# Side-chain changes in a nanobody designed against a secondary thiamine-phosphate synthase enzyme

The target is a bacterial secondary thiamine-phosphate synthase enzyme. The site comprises its N-terminal strand and the loop that follows, a neighbouring strand and helix, and a short stretch near the C-terminus.

Target sequence: MKILAVETRDKDQVIDITDTIEQHLRNVQQENGLCTIFVPHTTCAVAAMDLDPGTDLDFLDALRRLLPPIRYRHPHDPAHAPDHILATLIGPSLVVPYARSRLLLGTWQRVVLVELDGPRRRTLHLTCSS

The binder is a nanobody (VHH) of 126 residues, with the starting sequence: EVQLLESGGGLVQAGDSLRLSCAASGRTFSVNYMGWFRQAPGKEREFVAAISWALGSTYYADSVKGRFTISRDNAKNTVYLQMNSLKPEDTAIYYCAALQFIDEENLDLIGYVLYWGQGTQVTVSS

This is the structural model for those sequences.
């Protein structure tokens, strides 16, 4: 298992982590397998998505309009309840098959970290299995 | 794409100080850390120091702690390496690097560098 850190730069941010994961896969002895990506955080998430120019911004805009304007009961900070809910809806983990140090992604797919309460130090757990 | 341009290398005497600069241009918001690596003749390139753009967190190789200081100027997209109390063993080509992630447990970070500068020579004579 590999643990990496990143300091995110904005309140909302999409970070393409595909190349970093593939650089890590070059150090993994198992030639083919599954790469599990996990973020142990309640206000960021991991996904596979299209990153055509502007798509990341459209994604963040859509996320912030997705939840209804209701009274949230989050006891520590109700204003941040949407951050937690959106991160949960996207999910904290992704599993991608790989071969020969490459993630087996579709032509338009990138693996991303989605920051919803930055700037923050975030950790990324990478585990490879057969 | 990010371009990195180092400057400030040169020949100095043991005990002297030297300041390196690295100007970053292009899509600089796509990288989260800047750093310095060095390569002495006949040796592998090794990590020296790194700093984050957002929070200013710093990381140093044990061999340079207390002597070298990394800093940044976000407005100029520039990082600096202040090298004090230089020793002959600090002689190397110094490379600016841009990284997205840091492995805080193992500061052998060369495999996680996304972009490299061309390098600047630092020579410390005894």
């Amino acid at each position: 298992m590999k643990i990496l850190a990143v300091e995110t730069r904005d309140k909302d941010q999409v970070i393409d982590i595909t190349d970093t994961i593939e650089q890590h896969l070059r150090n993994v002895q198992q030639e083919n397998g599954l790469c599990t990506i996990f973020v142990p955080h309640t206000t960021c998430a991991v996904a596979a998505m299209d990153l055509d120019p502007g798509t990341d911004l459209d994604f963040l805009d859509a996320l912030r309009r997705l939840l209804p304007p209701i009274r949230y009961r989050h006891p520590h900070d109700p204003a941040h309840a949407p951050d937690h809910i959106l991160a949960t809806l996207i999910g904290p983990s992704l599993v991608v098959p790989y071969a020969r140090s490459r993630l087996l992604l579709g032509t338009w797919q990138r693996v991303v970290l989605v920051e919803l309460d930055g700037p923050r130090r975030r950790t990324l757990h990478l585990t490879c299995s057969s | 794409e990010v371009q990195l341009l180092e400057s400030g290398g040169g020949l100095v005497q043991a005990g002297d100080s030297l300041r390196l600069s690295c100007a970053a241009s292009g899509r600089t918001f796509s990288v989260n850390y800047m750093g310095w690596f060095r390569q002495a003749p006949g040796k592998e390139r090794e990590f020296v120091a790194a700093i984050s753009w957002a929070l200013g967190s710093t990381y140093y190789a044990d061999s340079v702690k207390g002597r070298f200081t990394i800093s940044r100027d976000n407005a100029k997209n520039t990082v600096y390496l202040q090298m004090n109390s230089l020793k002959p063993e600090d002689t190397a080509i110094y490379y600016c690097a841009a990284l997205q992630f840091i492995d805080e447990e193992n500061l052998d970070l060369i495999g996680y560098v996304l972009y490299w500068g061309q390098g600047t020579q630092v020579t410390v004579s005894s």

Numbering is sequential along each chain and follows no antibody scheme. In the starting design, the binding loops CDR1 and CDR2 gather around target Val6, Glu7 and Arg9, while CDR3 runs along the N-terminal strand and reaches the helix. All structures and effects on binding are computed estimates, untested by experiment.

## 1. Y112H

Against the starting design, Y112H is predicted to lose on binding. In CDR3, Tyr112 rests against target Leu4 and His24 and hydrogen-bonds to the latter. Histidine retains only the Leu4 contact, perhaps because it is too short to reach the helix. Binder Asn32 and Leu55 also lose hydrogen bonds to target Glu7, although Asn32 gains one to target Gln13. Tyrosine is kept.

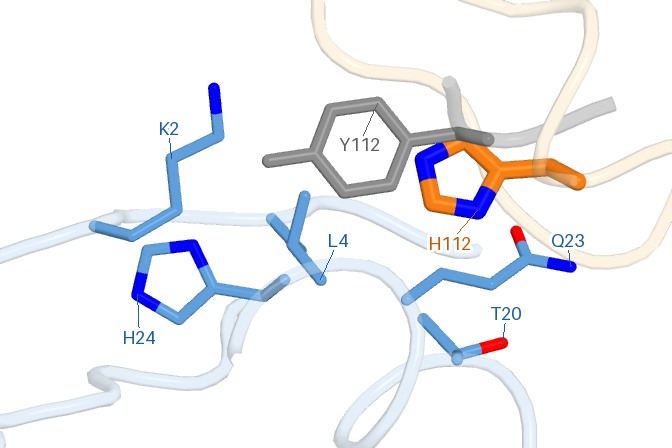
Y112H beside target Leu4, Thr20, Gln23 and His24, with the old side chain in gray, the new one in orange and target residues in blue. Throughout, dashed lines are the polar contacts of just the one model drawn; the text counts only contacts that most of the models share.

## 2. I102P/Y112F

Following I102P/Y112F, the complex is expected to be far less stable. In CDR3, Ile102 forms a main-chain hydrogen bond with target Ala5, and Tyr112 bonds to target His24. Proline lacks an amide hydrogen and constrains the backbone, while phenylalanine lacks the tyrosine hydroxyl. Either could be harmful, but the variant cannot be placed reliably on the target, and the effects cannot be separated. Both changes are dropped.

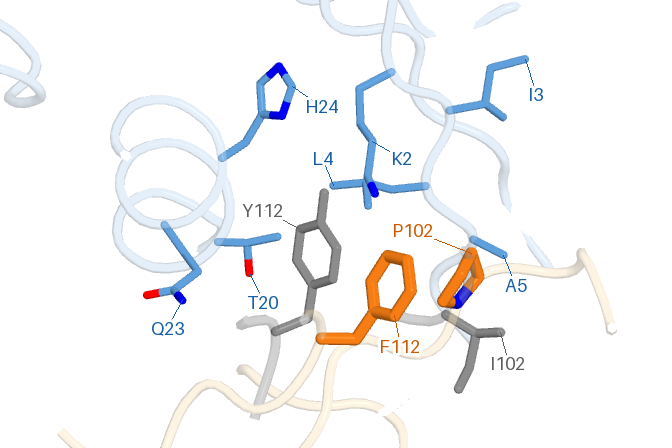
I102P/Y112F with target Leu4, Ala5, Thr20 and His24.

## 3. Y33M

As a variant of the starting design, Y33M is predicted to be about as effective a binder. Tyr33 of CDR1 lies against target Val6 and Glu7 and bonds to the Glu7 backbone. Methionine makes no persistent contact, and the bonds from binder Asn32 and Leu55 to Glu7 also disappear. The contacts do not explain why these losses are tolerated. Tyrosine remains.

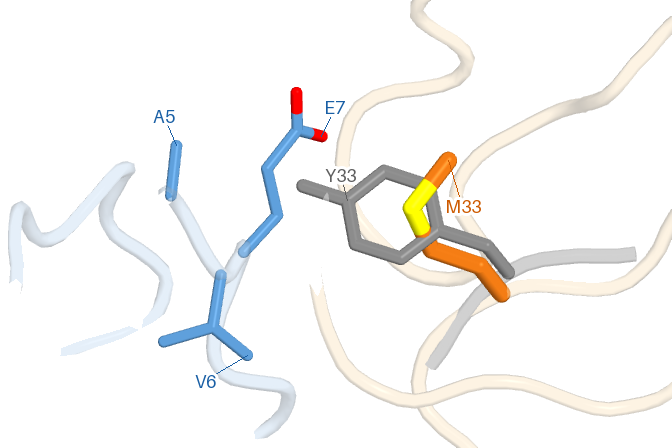
Y33M beside target Ala5, Val6 and Glu7.

## 4. Q100H

Q100H roughly ties with the starting design on predicted binding. Gln100 of CDR3 touches target Ile15 and hydrogen-bonds to target Thr20 and the Asp16 backbone. Histidine preserves the packing without these bonds, and binder Asn32 loses its bond to target Glu7. The bonds may bring little net gain, since polar groups must give up water to form them. The change is not adopted.

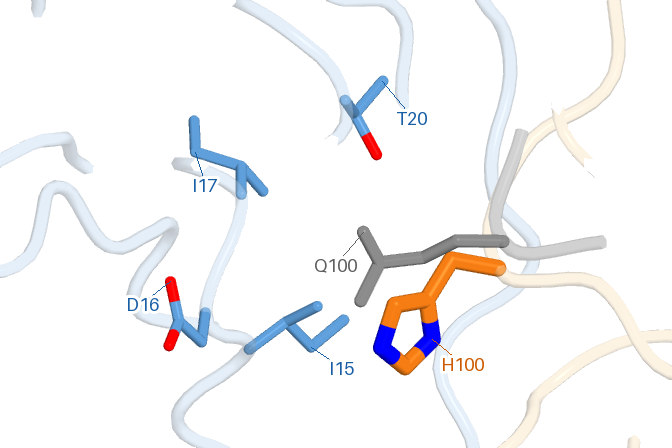
Q100H with target Ile15, Asp16, Ile17 and Thr20.

## 5. A54S/L114S

With A54S/L114S, the modelled complex is more stable. In CDR2, Ser54 keeps alanine's contact with target Arg9 and adds hydrogen bonds to the backbone of target Glu7 and Thr8. In CDR3, Leu114 only grazes target Thr20 and Gln23, and its replacement has no lasting contact. Bonds from binder Asn32 to target Glu7 and from binder Gln100 to Thr20 are lost.

A small hydroxyl group satisfying exposed backbone is a plausible source of the gain, but neither change is tested alone. Both are carried forward in the best design so far.

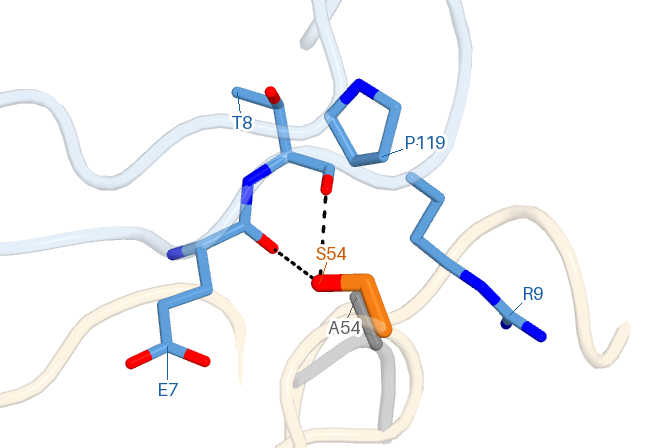
A54S beside target Glu7, Thr8, Arg9 and Pro119.

## 6. I102L

Made in the best design so far, I102L gives a weaker predicted binder. Leucine preserves the main-chain bond to target Ala5, but the adjacent binder residue Asp103 loses contact with target Leu4. Isoleucine is β-branched and favors an extended backbone, so it may hold this part of CDR3 better along the target strand. It is retained.

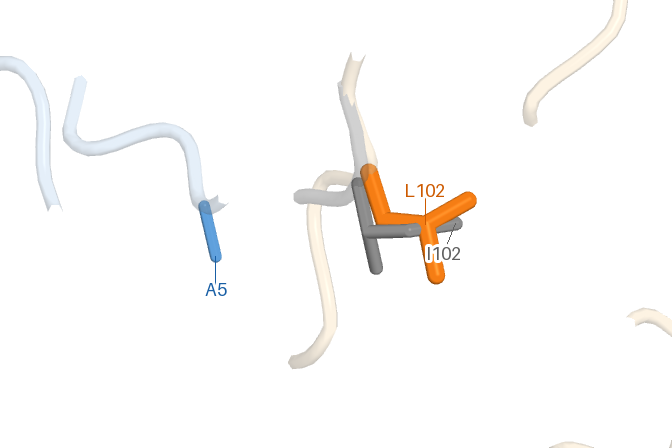
I102L next to target Ala5.

## 7. F29D

Against the best design so far, F29D is expected to come out about even on binding. Phe29 of CDR1 only brushes target Arg9 and Gln13, and aspartate has just a marginal contact with Arg9, forming no salt bridge. The side chain seems too peripheral to matter much, and phenylalanine stays.

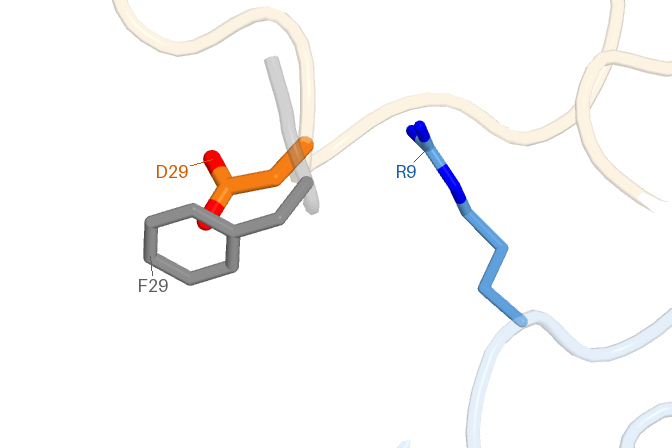
F29D near target Arg9.

## 8. F101K

After F101K, the computed complex is far less stable. Phe101 of CDR3 covers a largely nonpolar patch formed by target Leu4, Val6, Ile15, Ile17, Thr20 and Leu124. No dependable binding arrangement emerges with lysine, probably because burying a charge on this surface is costly. The change is discarded.

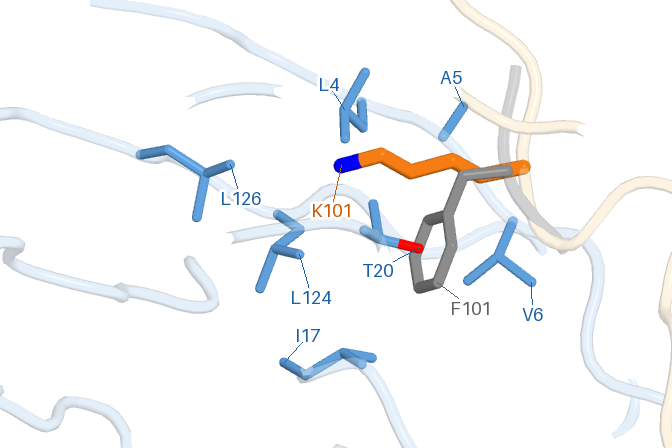
F101K laid onto the earlier design's pose, with target Leu4, Val6, Ile17, Thr20 and Leu124.

## 9. S54V

The S54V variant is predicted to be a much weaker binder than the best design so far. Valine touches target Arg9 and Pro119 but cannot reproduce serine's bonds to the target backbone at Glu7 and Thr8. Elsewhere, binder Leu55 leaves target Arg120, binder Asp103 shifts its packing from target Leu4 to Lys2, and binder Asn32 gains a bond to Arg9. A branched, nonpolar group probably crowds the polar backbone and shields it from water. Serine is kept.

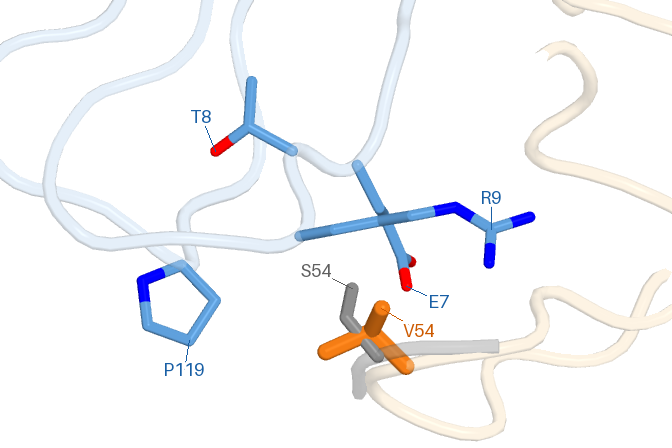
S54V with target Glu7, Thr8, Arg9 and Pro119.

## 10. W53E/S54D

Against the best design so far, W53E/S54D loses heavily on predicted binding. Trp53 and Ser54 of CDR2 both lie against target Arg9, which might seem a good partner for acidic residues. However, the changes remove an aromatic face and a hydrogen-bond donor while bringing negative charge near target Glu7. The variant has no trustworthy bound structure, so these explanations remain conjecture and neither change can be singled out. Both are rejected.

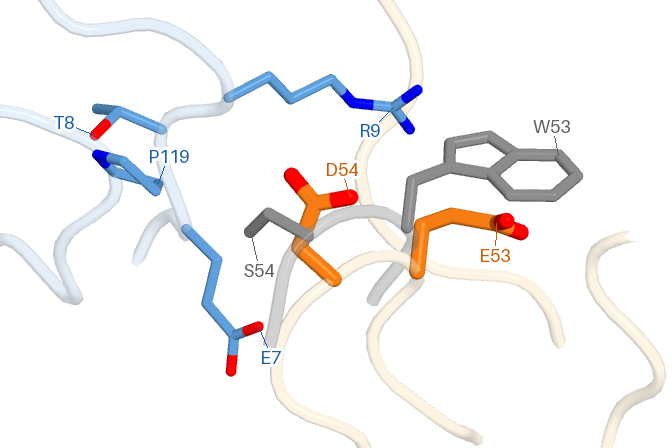
W53E/S54D beside target Glu7, Thr8, Arg9 and Pro119.

## 11. N32F

Following N32F, the complex is predicted to be more stable. Asn32 of CDR1 touches only target Val6, whereas phenylalanine extends across target Val6, Thr8, Arg9, Gln13 and Ile15. Binder Gln100 also recovers its contact with Ile15 and its bond to target Thr20. The ring appears to fill space that asparagine leaves open, covering both aliphatic side chains and the carbon portions of polar ones. This variant becomes the best design so far.

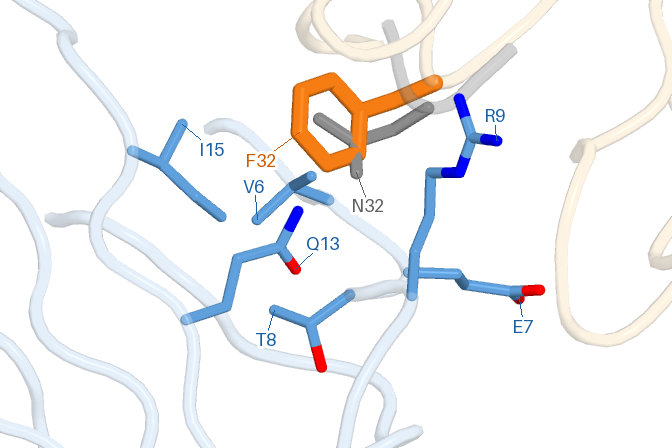
N32F among target Val6, Thr8, Arg9, Gln13 and Ile15.

## 12. F101W

As a variant of the best design so far, F101W is expected to bind far more weakly. Tryptophan meets the same target residues as phenylalanine and adds a hydrogen bond to target Thr20. Its binder neighbour Gln100, however, loses its hold on target Ile15, Asp16 and Thr20. Since Q100H gives up the hydrogen bonds at little cost, crowding by the larger ring is a likelier cause than those lost bonds alone. The change is not kept.

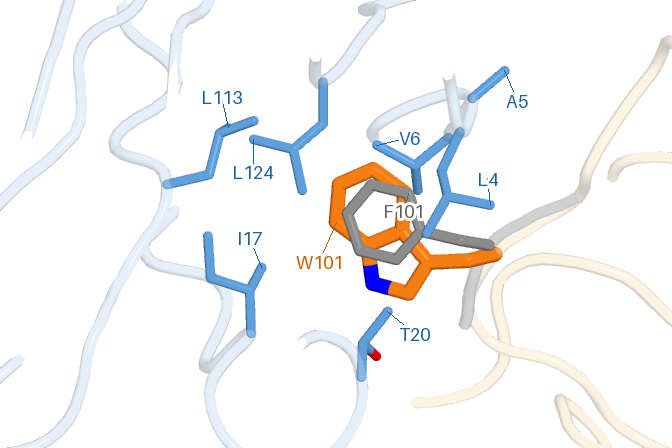
F101W with target Leu4, Val6, Ile17, Thr20 and Leu124.

## 13. L55F/I102T

L55F/I102T is predicted to lose to the best design so far. In CDR2, Phe55 keeps leucine's contacts with target Glu7 and Arg120, reaches target Pro119 and bonds to Glu7 through its own backbone. Binder Ser54 shifts its packing from target Arg9 to Glu7. In CDR3, Thr102 maintains the main-chain bond to target Ala5, while Glu104 gains packing and a main-chain bond with target Ile3. These added contacts do not account for the decline, and neither change is carried forward.

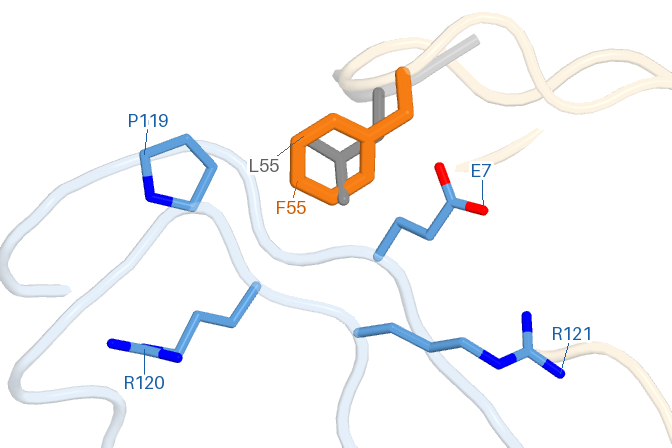
L55F beside target Glu7, Pro119, Arg120 and Arg121.

## 14. F101W/D103R

With F101W/D103R, the modelled complex is far less stable. Asp103 of CDR3 touches target Leu4 and forms a salt bridge with target Lys2, which arginine would be expected to repel. The variant's position on the target is too uncertain to confirm this. Because F101W is already very damaging alone, the cost of D103R is unknown. Both changes are dropped.

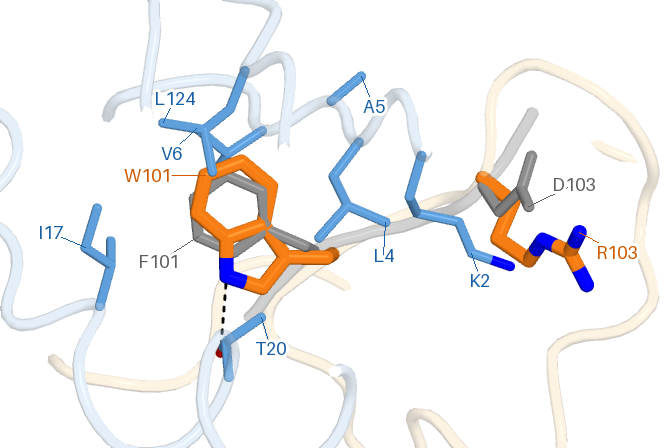
F101W/D103R with target Lys2, Leu4, Val6, Ile17 and Thr20.

## 15. E104Y

E104Y yields a weaker predicted binder than the best design so far. Glu104 of CDR3 rests on target Ala5 and forms a salt bridge with target Arg121. Tyrosine touches both and hydrogen-bonds to the arginine. Binder Leu55 also gains contact with target Pro119, and binder Tyr59 a bond to target Glu7. These additions apparently fail to replace the charge pair, and glutamate stays.

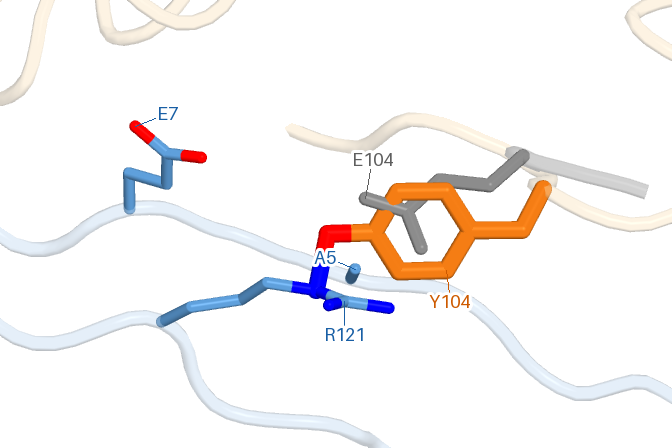
E104Y beside target Ala5, Glu7 and Arg121.

## 16. L55F

Against the best design so far, L55F alone approximately ties on computed binding. The ring adds target Pro119 to leucine's contacts with target Glu7 and Arg120, so this edge of the site seems to accept either nonpolar side chain. By comparison, the decline with L55F/I102T points to threonine, which is β-branched like isoleucine but more polar. Leucine is retained.

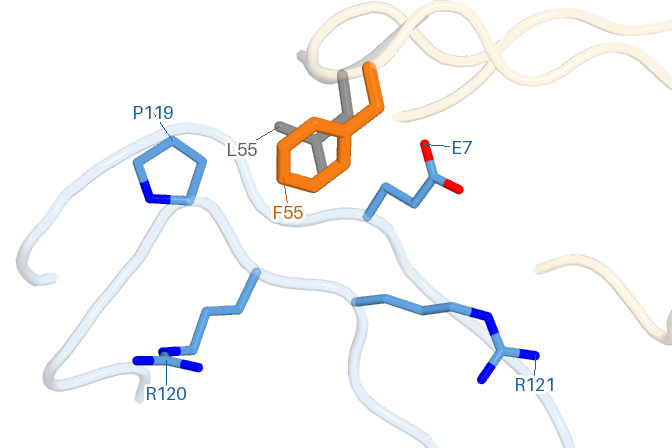
L55F with target Glu7, Pro119, Arg120 and Arg121.

## 17. Y33N

After Y33N, the complex is expected to be far less stable. Binder Tyr33 lies against target Val6 and bonds to the target backbone at Glu7, whereas the asparagine variant finds no convincing placement. Methionine is tolerated here in the starting design, which suggests a need for bulk or nonpolar character, perhaps to support the binding loops. Tyrosine is kept.

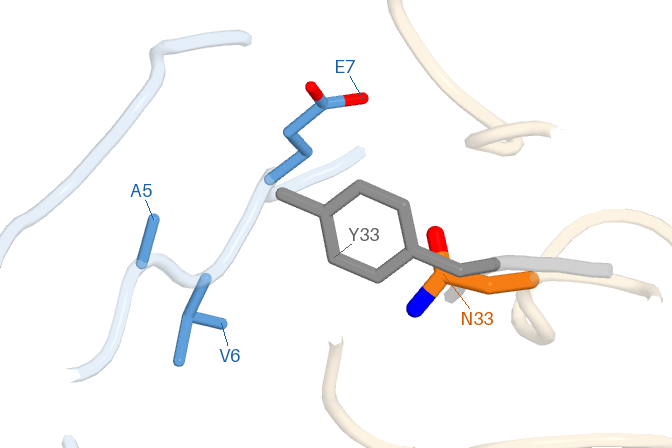
Y33N next to target Ala5, Val6 and Glu7.

## 18. F101V

As a variant of the best design so far, F101V is predicted to be a stronger binder. Binder Phe101 contacts target Leu4, Ala5, Val6, Ile17, Thr20 and Leu124, of which valine keeps only Leu4 and Thr20. The contacts alone therefore do not explain the gain. Taken with the lysine and tryptophan variants, it suggests a nonpolar patch with limited room, where a compact, β-branched residue may let CDR3 settle more easily. The change is adopted.

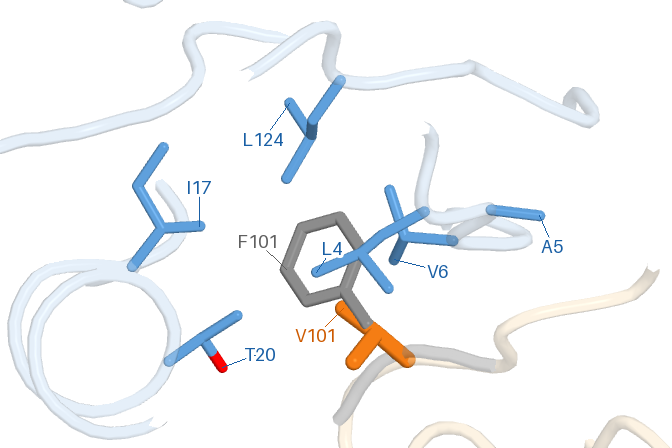
F101V with target Leu4, Ala5, Val6, Ile17, Thr20 and Leu124.

## The resulting design and the target's preferences

The best design overall carries N32F/A54S/F101V/L114S. It is predicted to bind far better than the starting design, and its interface is modelled with confidence.

Final sequence: EVQLLESGGGLVQAGDSLRLSCAASGRTFSVFYMGWFRQAPGKEREFVAAISWSLGSTYYADSVKGRFTISRDNAKNTVYLQMNSLKPEDTAIYYCAALQVIDEENLDLIGYVSYWGQGTQVTVSS

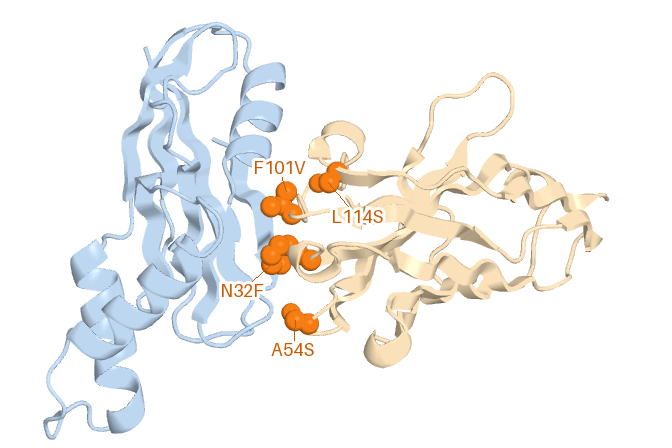
The whole final complex, with the target in pale blue, the binder in pale orange and side chains that differ from the start as orange spheres.

In CDR1 and CDR2, the predictions favor close coverage of the target from Val6 to Arg9. Binder position 32 benefits from an aromatic ring that also reaches target Gln13 and Ile15, and position 33 suits a large, fairly nonpolar residue. Position 54, beside binder Trp53, appears best served by a small side chain able to bond to the target backbone. Positions 29 and 55 tolerate the replacements tried.

In CDR3, they favor a compact nonpolar residue at 101 and isoleucine at 102, whose main chain pairs with target Ala5. Glutamate at 104 complements target Arg121, and aspartate at 103 complements target Lys2, although its contribution is not isolated. Tyrosine at 112 spans target Leu4 and the helix, while position 100 accepts glutamine or histidine.

The predictions argue against lysine or tryptophan at binder position 101, valine at 54, asparagine at 33, leucine at 102, tyrosine at 104 and histidine at 112. Combined changes also cast doubt on acidic residues at 53 and 54, and on proline or threonine at 102. On this modelled surface, matching side-chain size and polarity to each patch is a better guide than simply adding contacts.